# A nanobody on the strands and loops of an HMA domain-containing protein

The surface covered by the starting nanobody was a largely hydrophobic patch of strands, with a loop running alongside, on an HMA domain-containing protein from Altarchaeum. All structures and binding outcomes here are computed predictions, and none has experimental support.

Target sequence: MSGFEDLAKQYEKTVEILKSSQTKIDVVGEESVDGVVCYKVNVVPDAEKLKEQISKNSTVPGIETINVSSYTVYVDKATNFIKKEDANFDIDISVQGMKMKINRQMKFVYNGINKQIDIQLPEGAKNATPMTEVNQVYL

Starting nanobody: EVQLVESGGGVVQPGGSLRLSCVASRITVENELMAWYRQTPGNQRDWLATIYFLDATEYADSVKGRFTVSRDNAKNTVYLQMNSLRPEDTALYYCRDVFNNYWGQGTLVTVSS

In silico complex, binder last:
């Protein structure tokens, strides 16, 4: 337990990303998450803000880039609390002269975090913005 | 739900050796990037070694040639073999699942005469 990052810290990091003027937000529908009706929101995160949130303690030297290939946030319609996020990363690794690319999915489900996002969600039925434009985080 | 349990720490004289173990549950170590770190009081955790896919490995300069990371997929366990130990290697040693960002509780290594 002492070695795990707090979900509340992750929630705050996500709110910082969503507040950035460089983050693109596209409401693509509604979905129930654990009985809670949510906006389904596709996110193209601010690449500079995301880079700031990644530290040496979150990566190891052989990881060259971390690209966000998709990023979805589920926002409770009644409260504007983030209920869930689901991100896919393409990770480029270079070690011992070998280069590898892997895909990694990360999901967070939030319960009991009582912090409303302070962001006006755009009204829309548009498809998600492709993630590739903001995917690269050079470490 | 993921649990990483480090063991194998203890008190050893300079020049001695220890093998640390990190037993994982609810993940498969073969499918993860697994790393070792150490921490002294009041300091950040220092990265030491990573075992990547296809058994590629990488080490911090401070331990290269003395420490070896390996894994036993049948036992779902990652090892850190530490040779030629020095007093400055005294620390709390952590195993980490890098992508899931899970840490064990650590195992203490004390190198003193």
């Amino acid at each position: 337990m002492s070695g795990f990052e707090d979900l509340a810290k992750q929630y705050e990091k996500t709110v910082e990303i969503l507040k950035s003027s460089q983050t693109k937000i596209d409401v693509v529908g509604e979905e129930s998450v654990d009985g809670v009706v949510c906006y389904k929101v596709n996110v193209v995160p601010d690449a500079e803000k995301l880079k700031e949130q990644i530290s040496k303690n979150s990566t190891v030297p052989g990881i060259e880039t971390i690209n966000v290939s998709s990023y979805t946030v589920y926002v409770d319609k009644a409260t504007n609390f983030i209920k869930k996020e689901d991100a896919n990363f393409d990770i480029d690794i270079s070690v011992q002269g070998m280069k590898m690319k892997i895909n990694r999915q990360m999901k967070f489900v939030y319960n009991g975090i009582n912090k409303q996002i302070d962001i006006q969600l755009p009204e829309g039925a548009k498809n998600a913005t492709p993630m590739t434009e903001v995917n690269q985080v050079y470490l | 739900e993921v649990q990483l349990v480090e063991s194998g720490g203890g008190v050893v004289q300079p020049g001695g050796s220890l093998r640390l173990s990190c037993v994982a549950s609810r993940i498969t170590v073969e499918n993860e990037l697994m790393a070792w770190y150490r921490q002294t009081p009041g300091n950040q955790r220092d990265w030491l070694a990573t075992i990547y896919f296809l058994d590629a490995t990488e080490y911090a300069d401070s331990v290269k040639g003395r420490f070896t990371v390996s894994r036993d997929n049948a036992k779902n366990t990652v090892y850190l073999q530490m040779n030629s130990l020095r007093p400055e290697d005294t620390a709390l040693y952590y195993c980490r699942d890098v992508f899931n960002n899970y840490w064990g509780q650590g195992t203490l290594v004390t190198v003193s005469s």

Numbering is sequential along each chain and follows no antibody scheme. Every mutation was made in the binder, and each step was compared with the parent sequence, meaning the best design up to that point.

## The strand face

Step 1 was A56L, in CDR2, where alanine had touched target V95. The binder was predicted to hold the target more tightly than the parent sequence did, and the mutation was kept. Leucine also reached target Q96, M98 and M100, probably burying greasy surface that a methyl group could not cover.

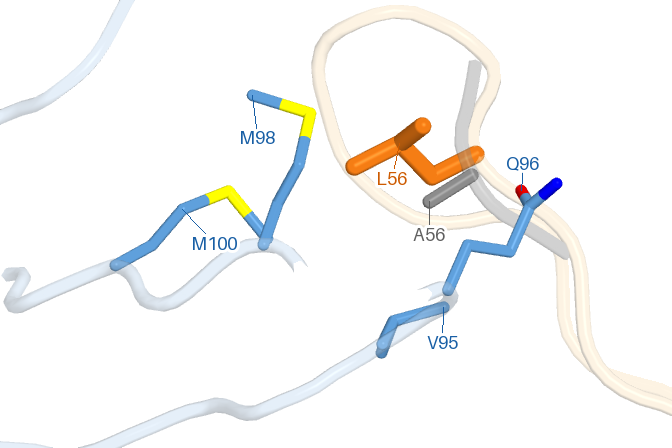
A56L beside target V95, Q96, M98 and M100, with the old side chain gray, the new one orange and target residues blue. Here and below, any dashes link polar atoms that lie close in one sampled model; the text follows the consensus of the predictions, so the two can differ.

Step 2 was F99Y, in CDR3, where phenylalanine lay against target I91, I102 and R104. Predicted binding fell sharply. No reliable pose emerged, but a hydroxyl may be costly to bury among isoleucines.

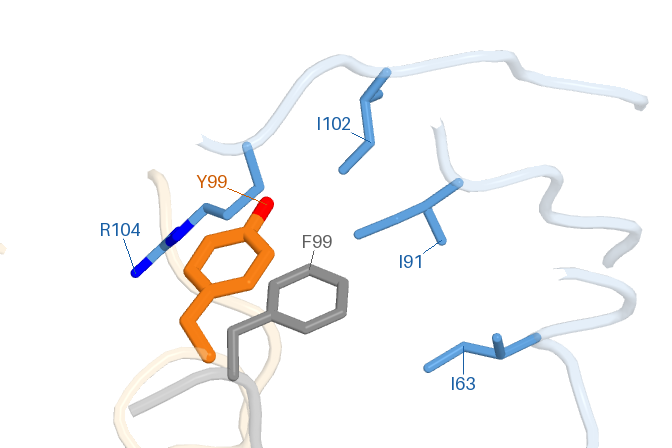
F99Y laid onto the parent's pose, with target I63, I91, I102 and R104.

Step 3 combined E32D, F53Y, L56T and Y102V. In CDR1, E32 had formed a salt bridge with target R104. F53 touched target I102, L56 covered the patch around target V95, and Y102 had no lasting partner. The set greatly weakened predicted binding. The pose was uncertain, leaving the shorter acid and the more polar CDR2 as unseparated suspects.

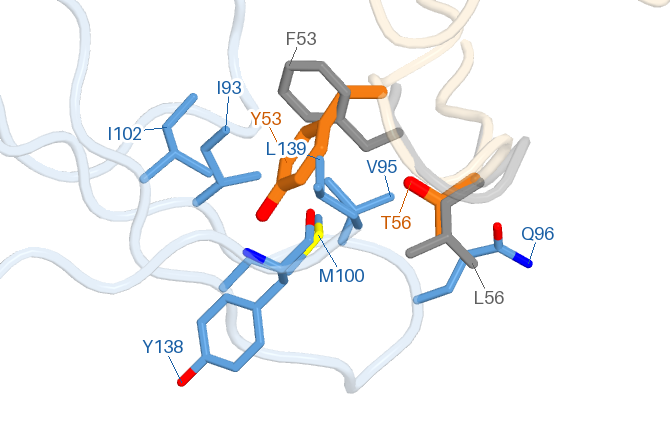
F53Y and L56T laid onto the parent's pose, near target I93, V95, Q96, M100 and I102.

## CDR2 and CDR3

Step 4 introduced Y52F, E58L, N100D and N101I. In CDR2, Y52 lay against target V60, G62, I93 and V95, and E58 against target P61 and V95; both hydrogen-bonded to the target's G62 backbone. In CDR3, N100 grazed target R104 and N101 had no steady partner. The modelled grip was tighter, and this became the parent sequence.

Both bonds to G62 disappeared, though F52 retained target I93 and V95, and L58 retained target P61 and V95. D100 made no steady contact. I101 now met target L7, Q10 and F108, while binder Y102 and W103 reached target D6. Extending the interface onto this helix plausibly helped, although no mutation was isolated.

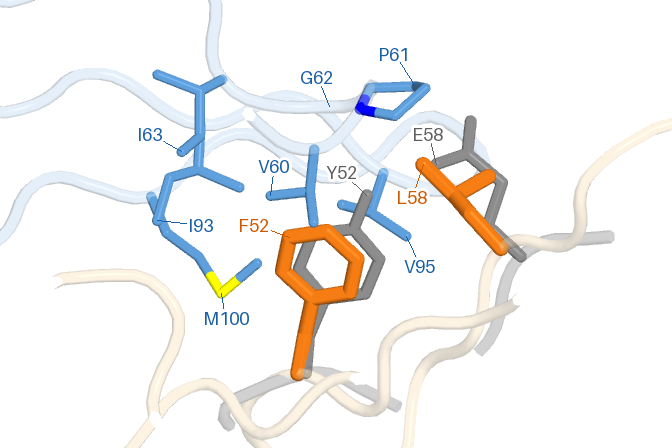
Y52F and E58L near target V60, P61, G62, I93 and V95.

Step 5 made F52V, L56I and Y102N. F52 and L56 had flanked target V95, and Y102 rested on target G3 and D6. Computed binding dropped steeply. No dependable pose was found; removing aromatic rings at both sites may have left too little contact surface.

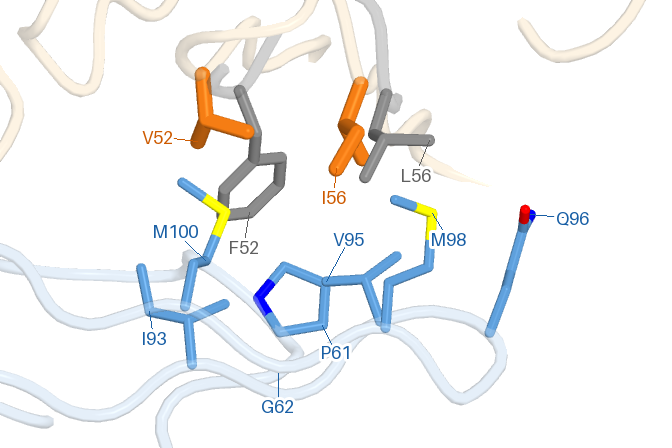
L56I and F52V near target I93, V95, Q96 and M98.

Step 6 was L33F, enlarging a CDR1 residue that touched target I93. It weakened predicted binding. The ring added target I102, but binder L56 lost target Q96, so the extra bulk perhaps disturbed the fit nearby.

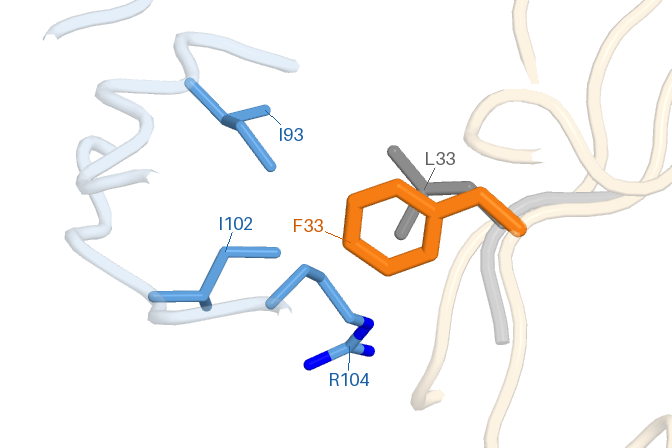
L33F with target I93, I102 and R104.

Step 7 combined A35V, L56M, L58T and R96G. A35 had no steady contact, the leucines flanked target V95, and R96 brushed target N57. The binder was expected to hold on far more loosely. M56 still met the target methionines and T58 bonded to the target's P61 backbone, but the pose shifted and binder I101 lost target L7 and Q10. Slipping off the helix may have outweighed the new bond.

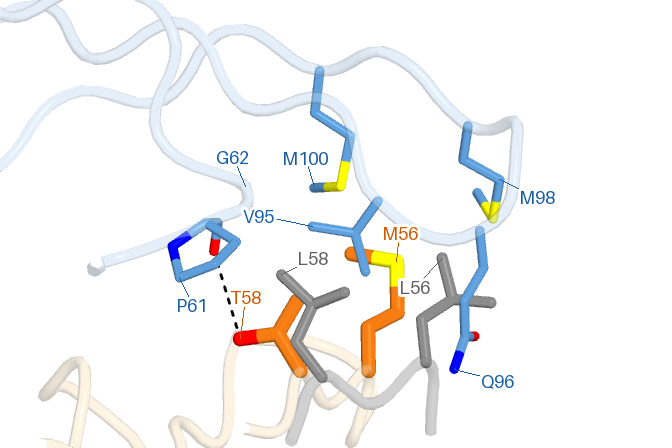
L56M and L58T near target P61, V95, M98 and M100.

## CDR3 and its neighbours

Step 8 made R96W, F99Y and I101A. R96 skimmed target N57, F99 sat among target I63, I91, I102 and R104, and I101 touched target L7, Q10 and F108. Predicted binding went down a long way, with no trustworthy pose. F99Y had been costly alone, and alanine probably gave up the helix contact as well.

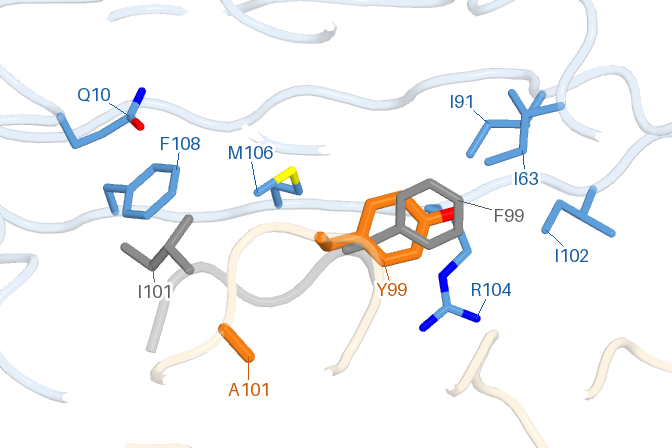
F99Y and I101A with target Q10, I63, I91, I102, R104 and F108.

Step 9 brought F53L, L54V, T57I and F99N. F53 had touched target M100 and I102, L54 met target M98, T57's backbone bonded to target Q96, and F99 occupied its isoleucine-lined site. These mutations severely weakened computed binding and left the pose unresolved. Smaller side chains, including a polar one at 99, presumably covered the strands poorly.

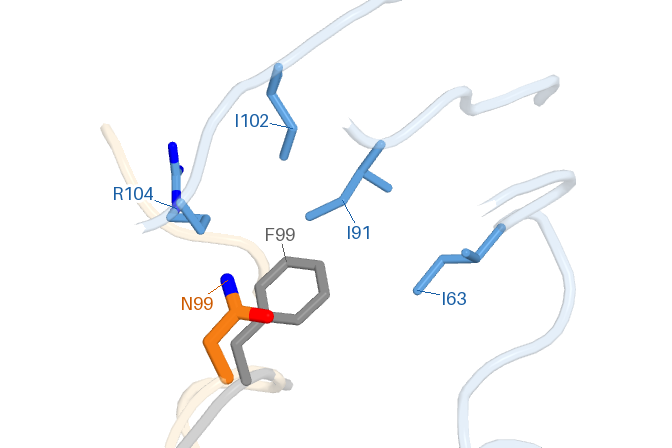
F99N laid onto the parent's pose, with target I63, I91, I102 and R104.

Step 10 was V98H, at a valine resting on target V60. The predicted hold was much looser. Histidine kept V60 and bonded to the target's S58 backbone, but binder N31 lost its bond to target R104 and binder F53 lost target I102. A larger, polar ring apparently satisfied the loop at the expense of the strands.

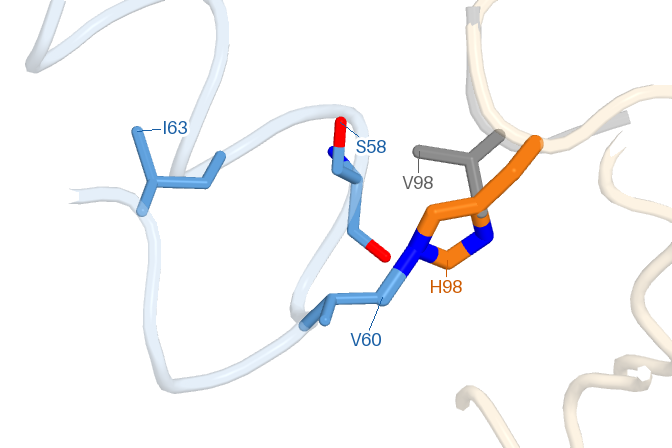
V98H with target S58, V60 and I63.

Step 11 combined T50A, L56M, L58T and F99Y. T50 had touched target V60, the leucines flanked target V95, and F99 lay among the target isoleucines. Modelled binding fell markedly. A50 lost V60 and T58 lost V95, while M56 and Y99 kept their predecessors' partners. Tyrosine could therefore fit in this model, suggesting that its cost lay more in polarity than in size.

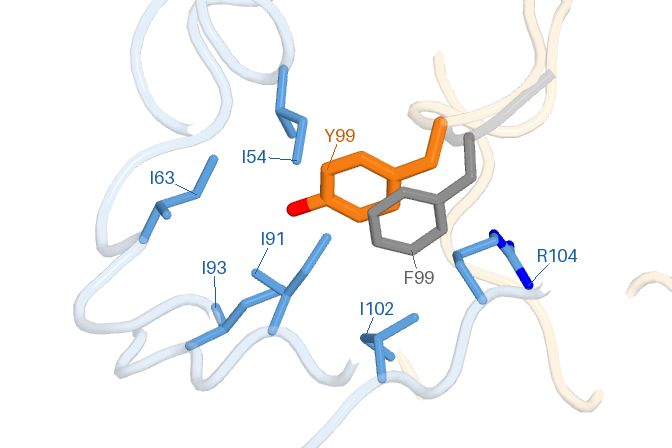
F99Y with target I63, I91, I102 and R104.

## The loop and the edges of the site

Step 12 introduced N31D, F52Y and D100N, the latter pair restoring starting residues. The backbone of N31, in CDR1, bonded to target R104; F52 touched target I93 and V95; D100 had no steady partner. The set improved predicted binding and became the parent sequence.

D31 kept the backbone bond, N100 grazed target M106, and Y52 bonded to the target's P61 backbone while retaining V95. Binder framework residues Y37 and W103 gained target S58. Tyrosine may suit this border because its ring can cover a valine while its hydroxyl finds exposed backbone.

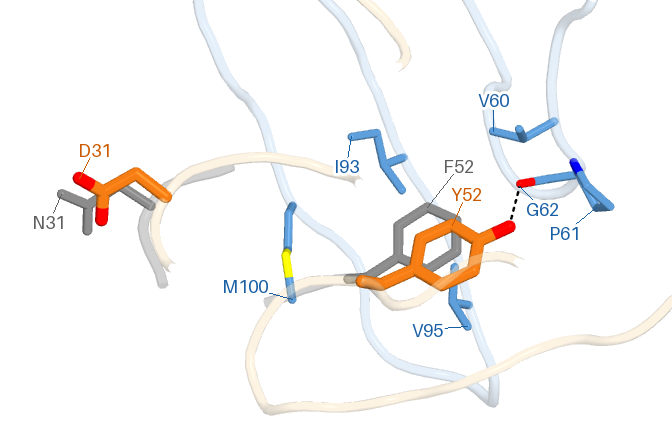
F52Y and N31D, with target V60, P61, G62, I93 and V95.

Step 13 made D31Y, Y52D, F99R and N100S. D31 had bonded to target R104, Y52 linked target P61 and V95, F99 held its usual site, and N100 brushed target M106. The expected grip was far looser, and no convincing pose formed. Charges replacing both rings probably suited the hydrophobic surface badly, especially an arginine beside target R104.

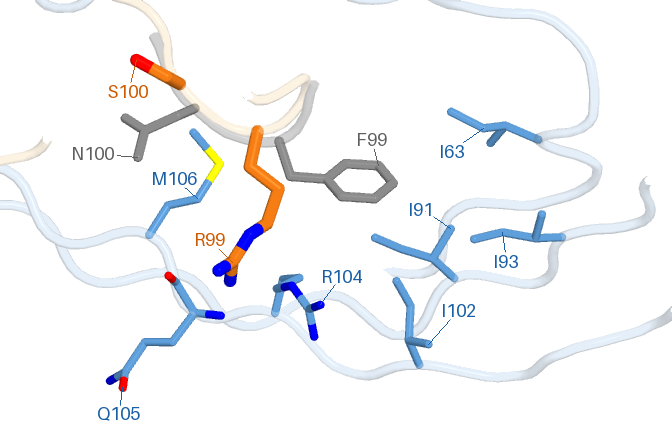
F99R and N100S laid onto the parent's pose, near target I91, I102, R104 and M106.

Step 14 combined L58S, V98F, F99E and I101Q. L58 touched target P61 and V95, V98 met target V60, F99 covered the target isoleucines, and I101 spanned target D6, L7, Q10 and F108. Predicted binding plunged, without a credible pose. Even with target R104 nearby, glutamate was probably a poor substitute for a buried ring, though the other mutations could have contributed.

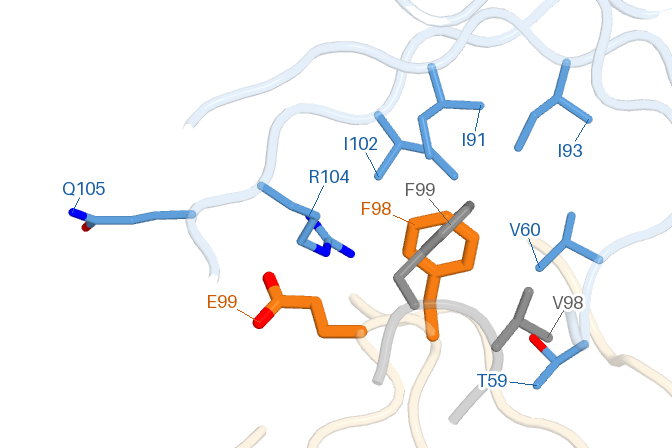
F99E and V98F near target V60, I91, I102 and R104.

Step 15 made L33I, L56A, L58I and I101N. The leucines had touched target I93, V95 with M98, and P61 with V95, respectively, and I101 lay on the target helix. The set greatly weakened modelled binding. I58 kept its partners and I33 made only glancing contacts. A56 lost M98, N101 lost all steady contact, and binder Y37 left target S58, suggesting a loosening at both edges.

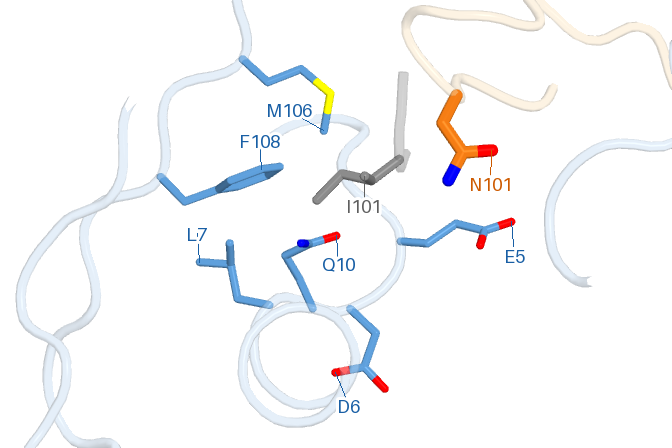
I101N with target D6, L7, Q10 and F108.

Step 16 restored starting residues with D31N, L56A and I101N, at positions contacting target R104, target V95 and M98, and the target helix, respectively. The binder was predicted to hold much less tightly. The pose shifted, N31 only grazed R104, and A56 and N101 lost the same contacts as before. A new bond from binder N100 to target R104 apparently could not replace that hydrophobic coverage.

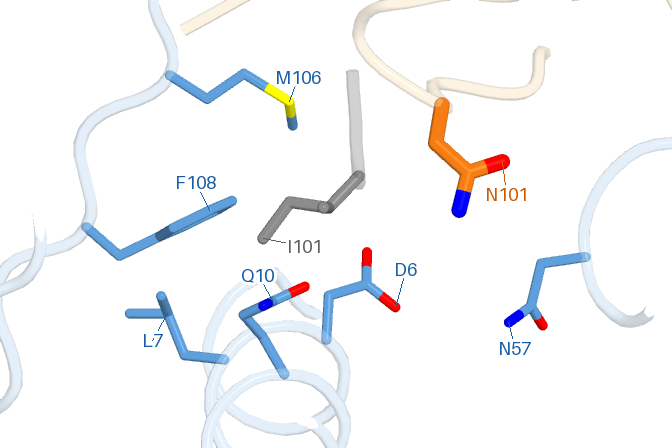
I101N near target D6, L7, Q10, M106 and F108.

## CDR1

Step 17 was L33V, shortening the side chain on target I93. Computed binding stayed about the same, and the parent sequence was retained. Valine only brushed I93, so close packing here seemed dispensable.

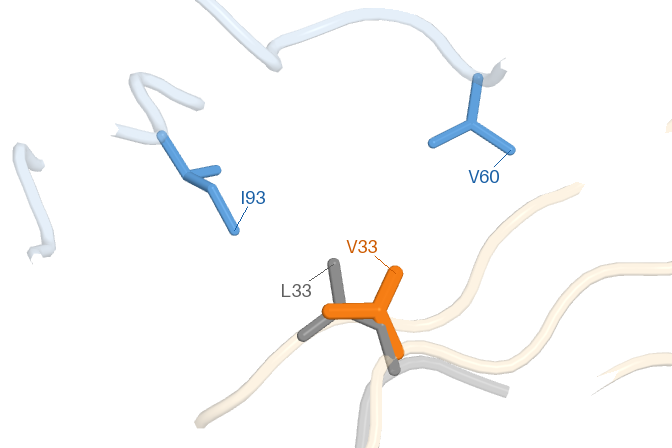
L33V with target V60 and I93.

Step 18 was D31N, at the residue whose backbone bonded to target R104. It had little effect on predicted binding and was not adopted. The bond survived, as expected for a main-chain contact. This suggested that N31D had contributed little in step 12, and that L56A and I101N drove the loss in step 16.

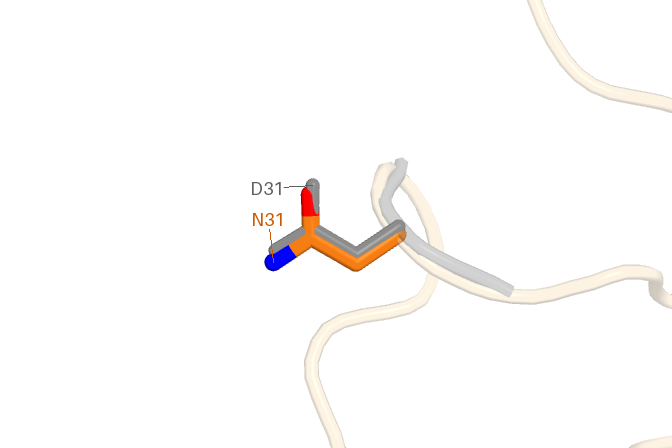
D31N, with no target residue close enough to be drawn.

## What the target favors

The best design came from step 12 and differed from the start by N31D, A56L, E58L and N101I. It was predicted to bind far better than the starting nanobody, with moderate confidence in the modelled interface.

Final nanobody: EVQLVESGGGVVQPGGSLRLSCVASRITVEDELMAWYRQTPGNQRDWLATIYFLDLTLYADSVKGRFTVSRDNAKNTVYLQMNSLRPEDTALYYCRDVFNIYWGQGTLVTVSS

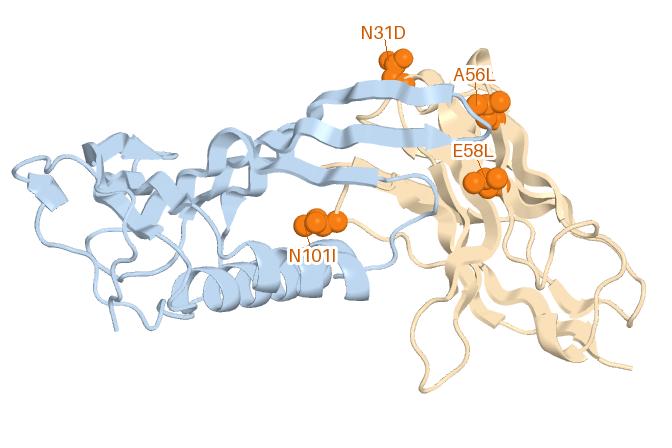
The final complex, with the target pale blue, the binder pale orange and side chains that differ from the start as orange spheres.

The predictions favored broad hydrophobic coverage. The clearest preferences were phenylalanine at binder 99 among the target isoleucines, leucine at 56 over target V95 and M98, and a small nonpolar valine at 98 on target V60. Grouped mutations also supported isoleucine at 101 against target L7 and F108, leucine at 58 beside target P61, and an aromatic ring at 52, with tyrosine able to bond to the loop backbone. Binder F53 on target I102 and the salt bridge from binder E32 to target R104 remained in the best design but were never tested alone. Binder 31 accepted aspartate or asparagine, and 33 accepted leucine or valine.

The models disfavored polar or charged groups at binder 99, extra bulk at 33 or 98, and trimming 56 and 101 together. New hydrogen bonds did not rescue predicted binding when packing was lost elsewhere.